# Side-chain swaps in a nanobody against a Ruegeria ankyrin repeat protein

The surface this nanobody covered, on an ankyrin repeat domain-containing protein from Ruegeria, combined helices and loops. The helices offered two neighboring tyrosines and a mostly nonpolar patch, while the loops added acidic groups, an arginine and a phenylalanine. All structures and binding effects here were computed, not measured.

Target sequence: MSEDETQPRVKPDAPVSAKPPKFSELDVTGPAYYGDVAALDRRIADGIDINRTDEATGLSALHVAVGTNNLALTKTLVEEHGAEFFADRFGRWPSLIAIECEVSDELSDYIVSAEAQFLGLSDQD

Starting nanobody: QVQLQESGGGLVQAGGSLRLSCAASGSNSYLYAFGWYRQAPGKEREFVAGIGVFGRTKYADSVKGRFTISRDNDTVYLQMNSLKPEDTAVYYCAALLDSRKFRSLSADYWGQGTQVTVSS

A model of the two together, with the target as the first chain:
């Protein structure tokens, strides 16, 4: 194997564990981080709040989907599951994560536009 | 609570290479930023390289172009090439909740350290 051409889009920007074994059944950031859509869908079907955050970092599934350069999951979270936009505990909005992680242009454009739209609907503070 | 275990240190001749590893364990360890730091005898601990939650990297000027930090499967690596005697130190892996604070030396969790010795 001189050059591995089988890589999905998450390899360069996201750590991937072969087994995400320790996620609480209430956790949505783990499934999002590892791209385990089935686990995420089960938690949502069980009524878990898609906006639930990791307590230490304040990161949500949306932050994680953006940071792992996962456009499809990002769209699903925003458009189908009502994911909300907010800053984590260190001031990182989904749009800032997109910039700092140098995600694809399509994802960056999408998340900046979606975040601006959300903030317009929530009024300024 | 995150636990960190370094490995891969040792003795190497100048110009050689070593690869350090840091295994992270604990709830949601994948959401932490990680840094490598080093401390030579009689000197203060200094930042070497850092990698954010989502893969952005930073390096001390003294190691740029020679060292590469990476992460995979909750393991953090430091590839050290073109080693010099001045790279001799105990190398520490550290975990941070705030990836913008790599240089502050106030990481939330520290490993035990692994010795790297570079001889002429």
């Amino acid at each position: 194997m001189s050059e591995d051409e089988t890589q999905p889009r998450v390899k360069p920007d996201a750590p991937v564990s072969a087994k995400p074994p320790k996620f609480s059944e209430l956790d949505v950031t783990g499934p999002a981080y590892y791209g385990d859509v089935a686990a995420l869908d089960r938690r949502i079907a069980d009524g878990i709040d898609i906006n639930r955050t990791d307590e230490a970092t304040g990161l949500s599934a949306l932050h994680v989907a953006v940071g792992t350069n996962n456009l499809a999951l990002t769209k699903t979270l925003v458009e189908e599951h009502g994911a909300e936009f907010f800053a984590d505990r260190f001031g990182r909005w989904p749009s800032l994560i997109a910039i700092e992680c140098e995600v694809s242009d399509e994802l960056s454009d999408y998340i900046v536009s979606a975040e601006a739209q959300f903030l317009g609907l929530s009024d300024q503070d | 609570q995150v636990q960190l275990q370094e490995s891969g240190g040792g003795l190497v001749q100048a110009g050689g290479s070593l690869r350090l590893s840091c295994a992270a364990s604990g709830s949601n360890s994948y959401l932490y930023a990680f840094g490598w730091y080093r401390q030579a005898p009689g000197k203060e601990r200094e930042f070497v390289a850092g990698i954010g939650v989502f893969g952005r990297t930073k390096y001390a000027d003294s190691v740029k172009g020679r060292f590469t930090i990476s992460r995979d499967n909750d393991t953090v690596y430091l590839q050290m090439n073109s080693l010099k005697p001045e790279d001799t130190a105990v190398y520490y892996c550290a975990a941070l909740l705030d990836s913008r604070k790599f240089r502050s030396l106030s990481a939330d969790y520290w490993g035990q350290g692994t010795q790297v010795t570079v001889s002429s």

Numbering is sequential along each chain and follows no antibody scheme. Each candidate was built on and compared with the best design so far, called the template.

1. V53A changed a CDR2 residue whose backbone hydrogen-bonded to target Y33, and S99P a CDR3 residue that grazed target R92. The pair strengthened predicted binding and entered the template. A53 kept the backbone bond, P99 packed against R92, and the nanobody's framework N73 gained a hydrogen bond to target S17. Proline may have added contact while stiffening the loop, though neither swap was tested alone.

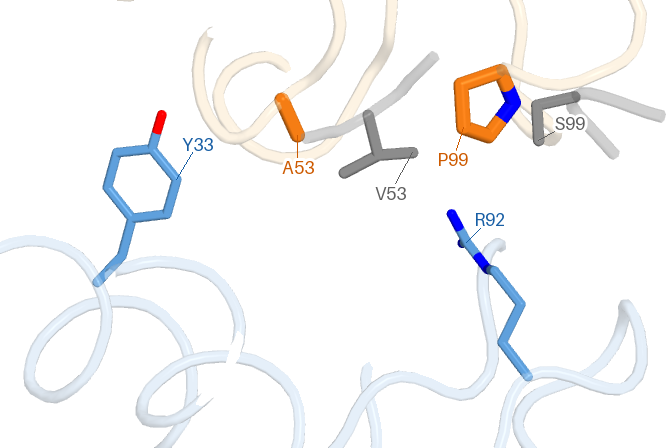
V53A and S99P, with old side chains in gray, new ones in orange, and target Y33 and R92 in blue. Dashes in these pictures mark polar contacts in a single prediction; only those that persist from model to model count as bonds in the text.

2. Y30A and Y32F both fell in CDR1. Y30 had hydrogen-bonded to target D27, T29 and the G30 backbone while packing against T29, G30 and Y33; nanobody Y32 had brushed target A56. According to the model, the swaps likely diminished binding greatly. The nanobody shifted, A30 only skimmed target F23 and Y33, and F32 had no lasting contact. Alanine was probably too small to replace the ring.

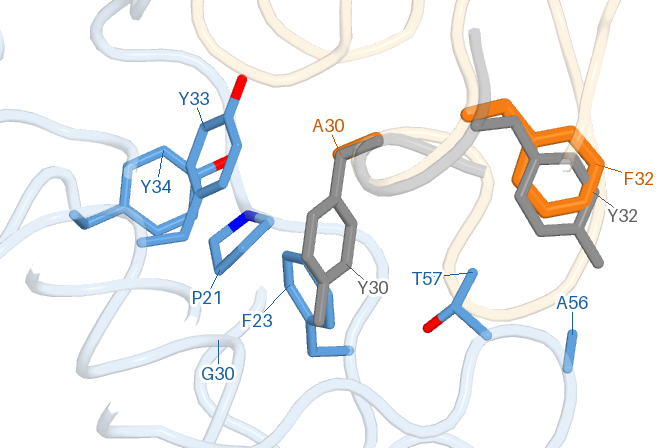
Y30A and Y32F near target F23, Y33 and A56.

3. Y30T replaced the same ring beside target T29 and G30, and A53L enlarged the residue backbone-bonded to target Y33. Set against the template, this candidate was a far weaker predicted binder. It could not be placed reliably, so no contacts were available to explain the loss.

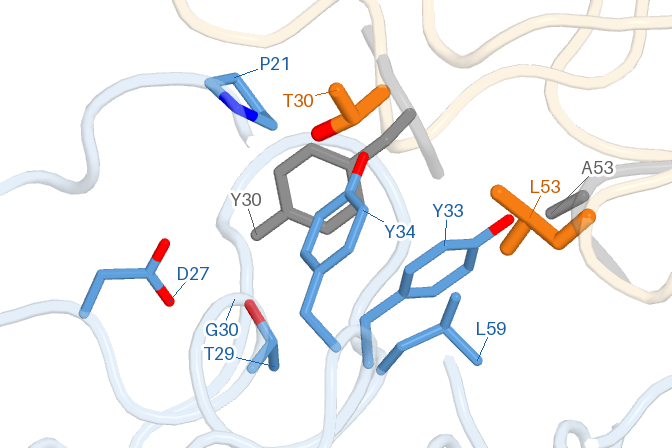
Y30T and A53L laid onto the template's pose, with target T29, G30 and Y33.

4. Y30N put an amide in place of the ring against target T29, G30 and Y33, while D98N neutralized a CDR3 residue resting on target F90. When both were introduced, modelled binding declined. N98 still met F90, but N30 retained only the Y33 packing, and nanobody N73 lost its bonds to target S17 and K19. Reduced contact at position 30 seemed the likelier cause.

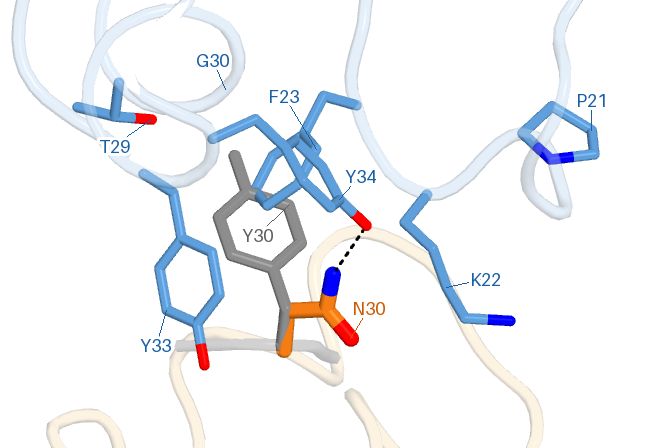
Y30N beside target T29, G30 and Y33.

5. L31I altered a CDR1 leucine lying against target D54 and L59, and P99S removed the proline from beside target R92. Predicted binding went down sharply. I31 kept both partners and added target T57, but S99 hardly reached R92, and nanobody N73 lost contact with target S17 and Y34. Losing the proline may have cost something, as may isoleucine's branching near the backbone.

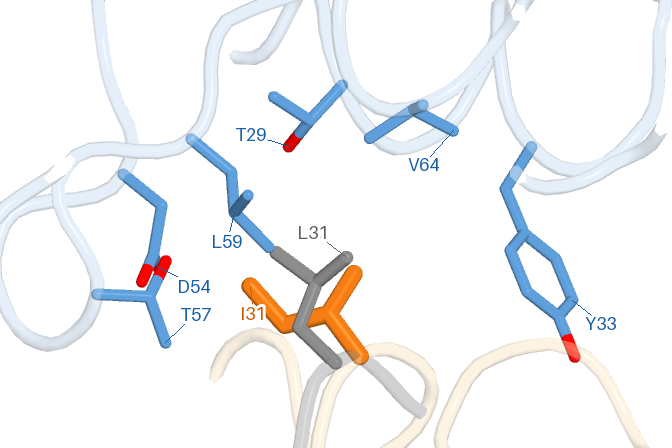
L31I among target D54, T57 and L59.

6. F54Y added a hydroxyl to the CDR2 ring packed against target Y33, V64, G67, T68, I97 and C101, and T57H changed a nanobody residue with no regular contact. Together they greatly weakened computed binding. Y54 lost V64 and I97, and nanobody P99 left target R92. This largely nonpolar patch plausibly had little to offer a hydroxyl in return for shedding its water.

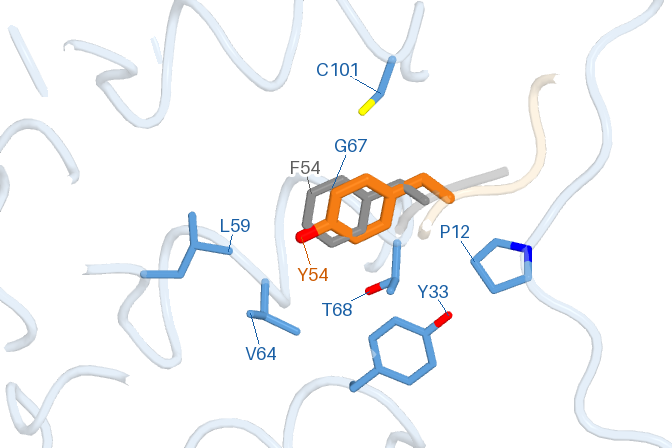
F54Y with target Y33, V64, G67, T68 and C101.

7. Y30V and D98L put aliphatic side chains where tyrosine had bonded to target D27 and T29 and aspartate had leaned on target F90. The model suggested that binding likely fell a long way. No dependable pose emerged, so the cause stayed open, although the result echoed the earlier losses of the ring at position 30.

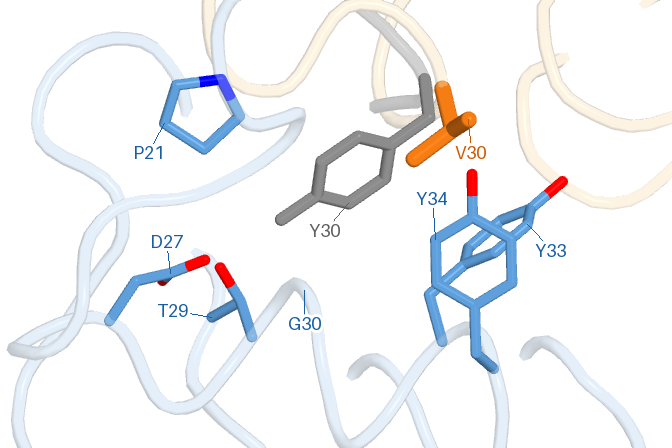
Y30V near target D27, T29 and Y33.

8. Y32H changed the tyrosine grazing target A56. R100W replaced a CDR3 arginine that hydrogen-bonded to the target's F90 backbone, packed against its R92 and formed a salt bridge with its E100. This candidate was a much weaker predicted binder than the template. H32 still grazed A56, while W100 lay against target R92, I97 and C101 in an altered pose. The new packing, even with a salt bridge from nanobody D98 to R92, apparently did not replace arginine's polar contacts.

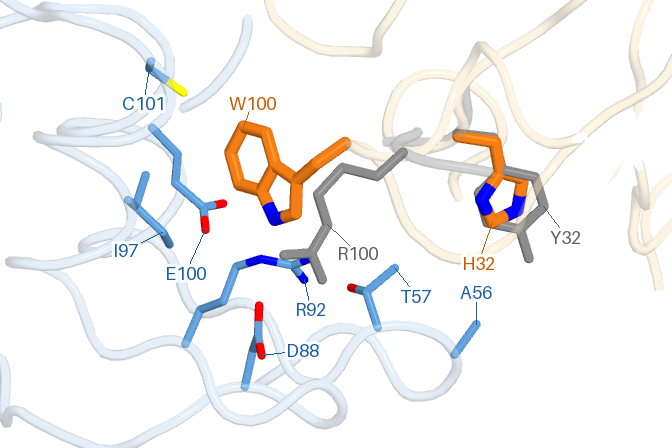
R100W and Y32H with target A56, R92, I97 and E100, the old binder laid onto the new pose.

9. P99R and R100L replaced the proline against target R92 and the arginine paired with target E100. With these in the template, expected binding declined steeply. The nanobody moved, R99 scarcely met R92, and L100 touched E100 with no charge to offer it. Moving the arginine one place along probably traded an attractive partner for a like-charged neighbor.

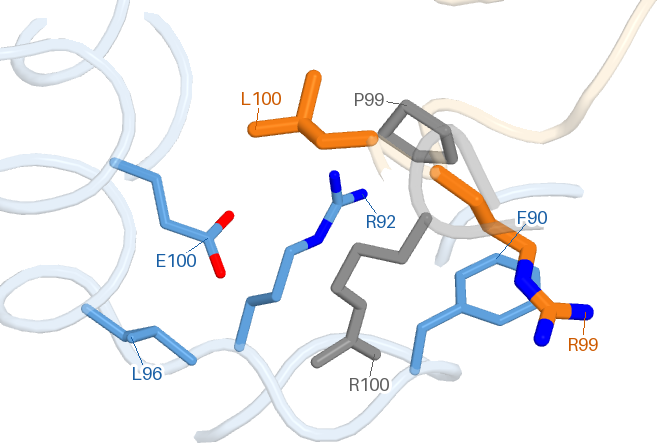
P99R and R100L beside target F90, R92 and E100.

10. Y30P removed the tyrosine bonded to target D27 and T29, and R100S the arginine bridging to target E100. Binding went down in the model. In a changed pose, P30 rested on target F23 and Y33, while S100 found no stable partner. Both positions gave up polar bonds and packing, so either could have been responsible.

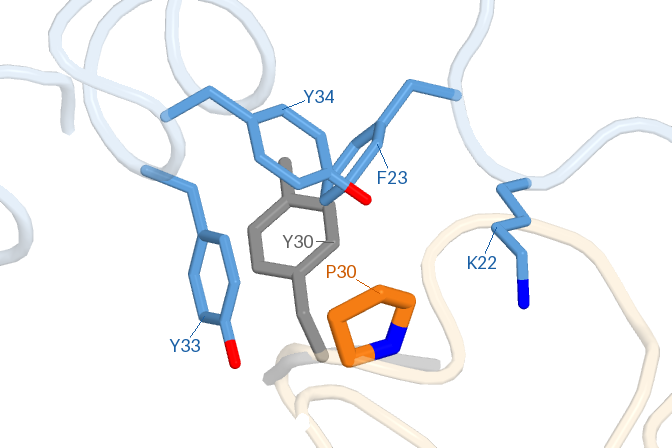
Y30P with target F23 and Y33, the old binder laid onto the new pose.

11. Y30F took the hydroxyl from the tyrosine bonded to target D27, T29 and G30, and Y59S changed a CDR2 residue without steady contact. The pair left predicted binding about unchanged, and the template stayed. The pose shifted, and F30 packed against target G30 and Y33 without those hydrogen bonds. That suggested the ring mattered more than its hydroxyl, unless Y59S masked a loss.

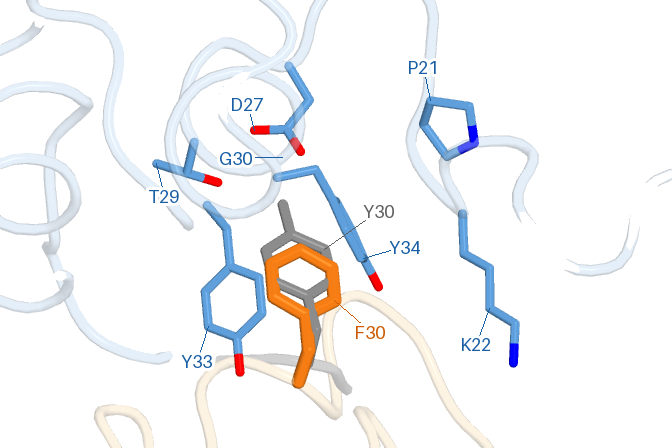
Y30F near target D27, T29, G30 and Y33.

12. Y59K changed that same noncontacting residue, and L97A trimmed a CDR3 leucine lying against target A56 and F90. By the model's account, they likely enhanced binding, and both were carried forward. K59 made no consistent contact, A97 kept both partners, and nanobody Y32 now packed against A56, although framework N73 lost its bonds to target S17 and K19. The smaller residue at 97 may have let the loops resettle, while lysine may have suited the target's overall negative charge.

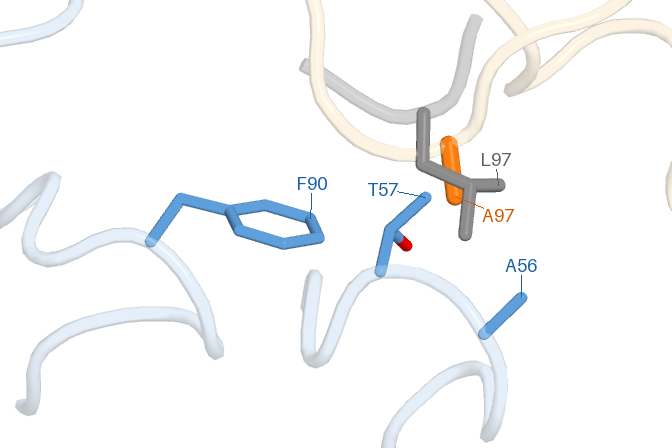
L97A beside target A56, T57 and F90.

13. Y30F again removed the hydroxyl near target D27 and T29, this time with Y32V, which replaced the ring now resting on target A56. Against the new template, this was a weaker predicted binder. In a shifted pose, F30 packed against target F23, G30, Y33 and Y34, but V32 had no lasting contact. Since Y30F had seemed tolerable earlier, Y32V was the likelier cause, though the templates differed.

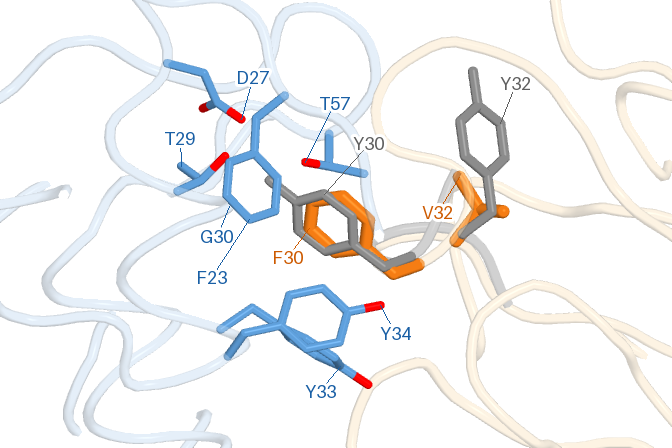
Y30F and Y32V with target F23, G30, Y33 and Y34.

14. R56S removed a CDR2 arginine that hydrogen-bonded to the target's E100 backbone and formed a salt bridge with its E102, while D98T changed the residue on target F90. When they entered the template, computed binding dropped severely. The model found no trustworthy placement. Serine's lack of reach and charge was a reasonable suspect, but D98T could not be excluded.

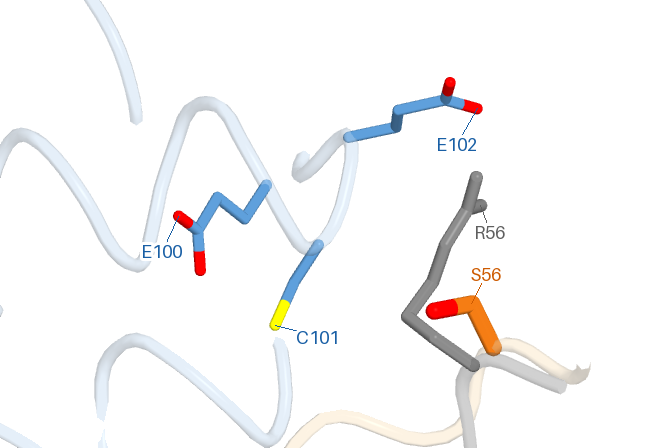
R56S near target E100, C101 and E102.

15. Y30W enlarged the ring bonded to target D27, T29 and G30, and Y32K replaced the one against target A56. Predicted binding went far down. W30 packed against target F23, G30, Y33 and Y34 without hydrogen bonds, K32 barely reached A56, and nanobody L31 lost target L59. A bulkier ring and a flexible, charged neighbor may together have unsettled CDR1.

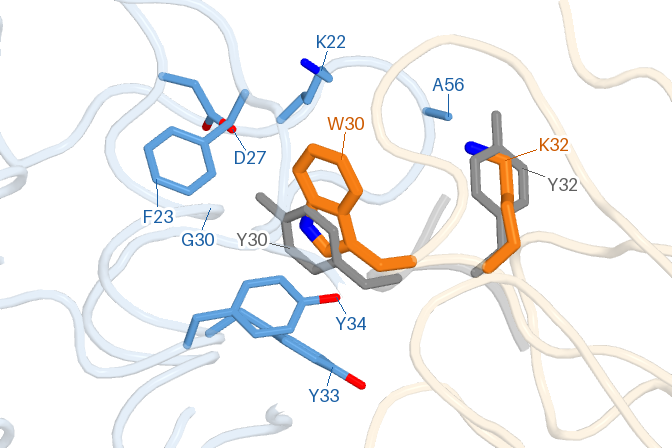
Y30W and Y32K with target F23, Y33, Y34 and A56.

16. F54V shrank the ring covering target V64, G67, T68 and C101, and R56T replaced the arginine engaging target E100 and E102. The swaps weakened modelled binding drastically. No reliable pose was available to inspect, but CDR2 had presumably lost both its main nonpolar contact and its charge pairing.

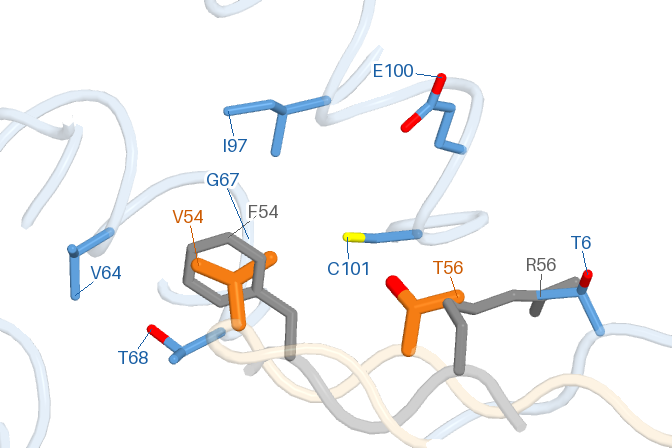
F54V and R56T with target V64, G67, T68, E100 and C101.

17. S29F in CDR1 and S106N in CDR3 replaced serines that had no steady target contact. The model indicated that they likely enhanced binding, and both were kept. The pose adjusted, F29 packed against target P21, and nanobody R56 regained contact with target C101, while N106 stayed unengaged. Aromatic rings stack well on proline, making S29F the more plausible contributor, though it was not tested alone.

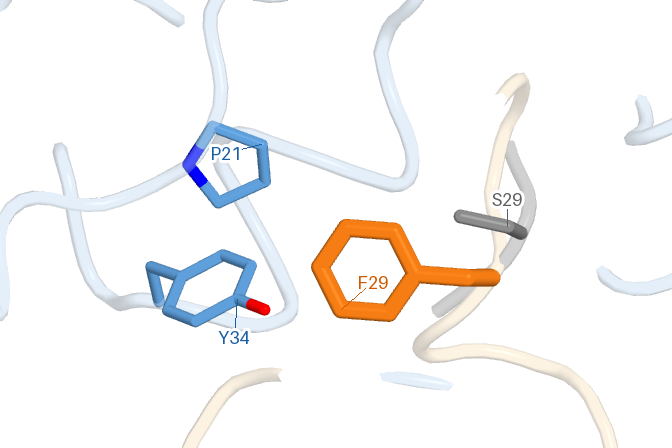
S29F beside target P21 and Y34.

Candidate 17 was the best overall, carrying S29F, V53A, Y59K, L97A, S99P and S106N. Its predicted binding was far better than the starting nanobody's, with moderate confidence in the modelled interface.

Final nanobody: QVQLQESGGGLVQAGGSLRLSCAASGSNFYLYAFGWYRQAPGKEREFVAGIGAFGRTKKADSVKGRFTISRDNDTVYLQMNSLKPEDTAVYYCAALADPRKFRSLNADYWGQGTQVTVSS

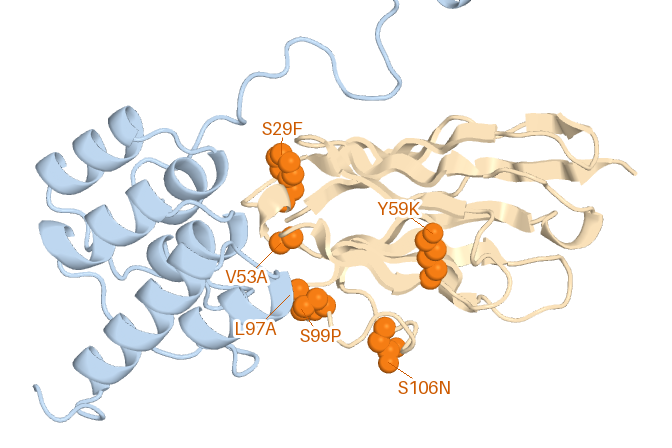
The final complex, with the target in pale blue, the nanobody in pale orange and side chains that differ from the start as orange spheres.

For this target, the predictions favored two aromatic anchors on the nanobody: tyrosine, or possibly phenylalanine, at 30 against the target helix bearing G30 and Y33, and phenylalanine at 54 on the patch around target V64 and C101. They also favored arginines at nanobody positions 56 and 100, facing target E102 and E100 respectively. Around those, the preferred nanobody had F29 on target P21, L31 on target L59, Y32 on target A56, small alanines at 53 and 97, and P99 on target R92.

Because the swaps came in pairs, these individual preferences remain inferences. With that caution, the predictions argued against small residues or tryptophan at nanobody position 30, a hydroxyl or smaller side chain at 54, replacing the tyrosine at 32, and giving up either arginine.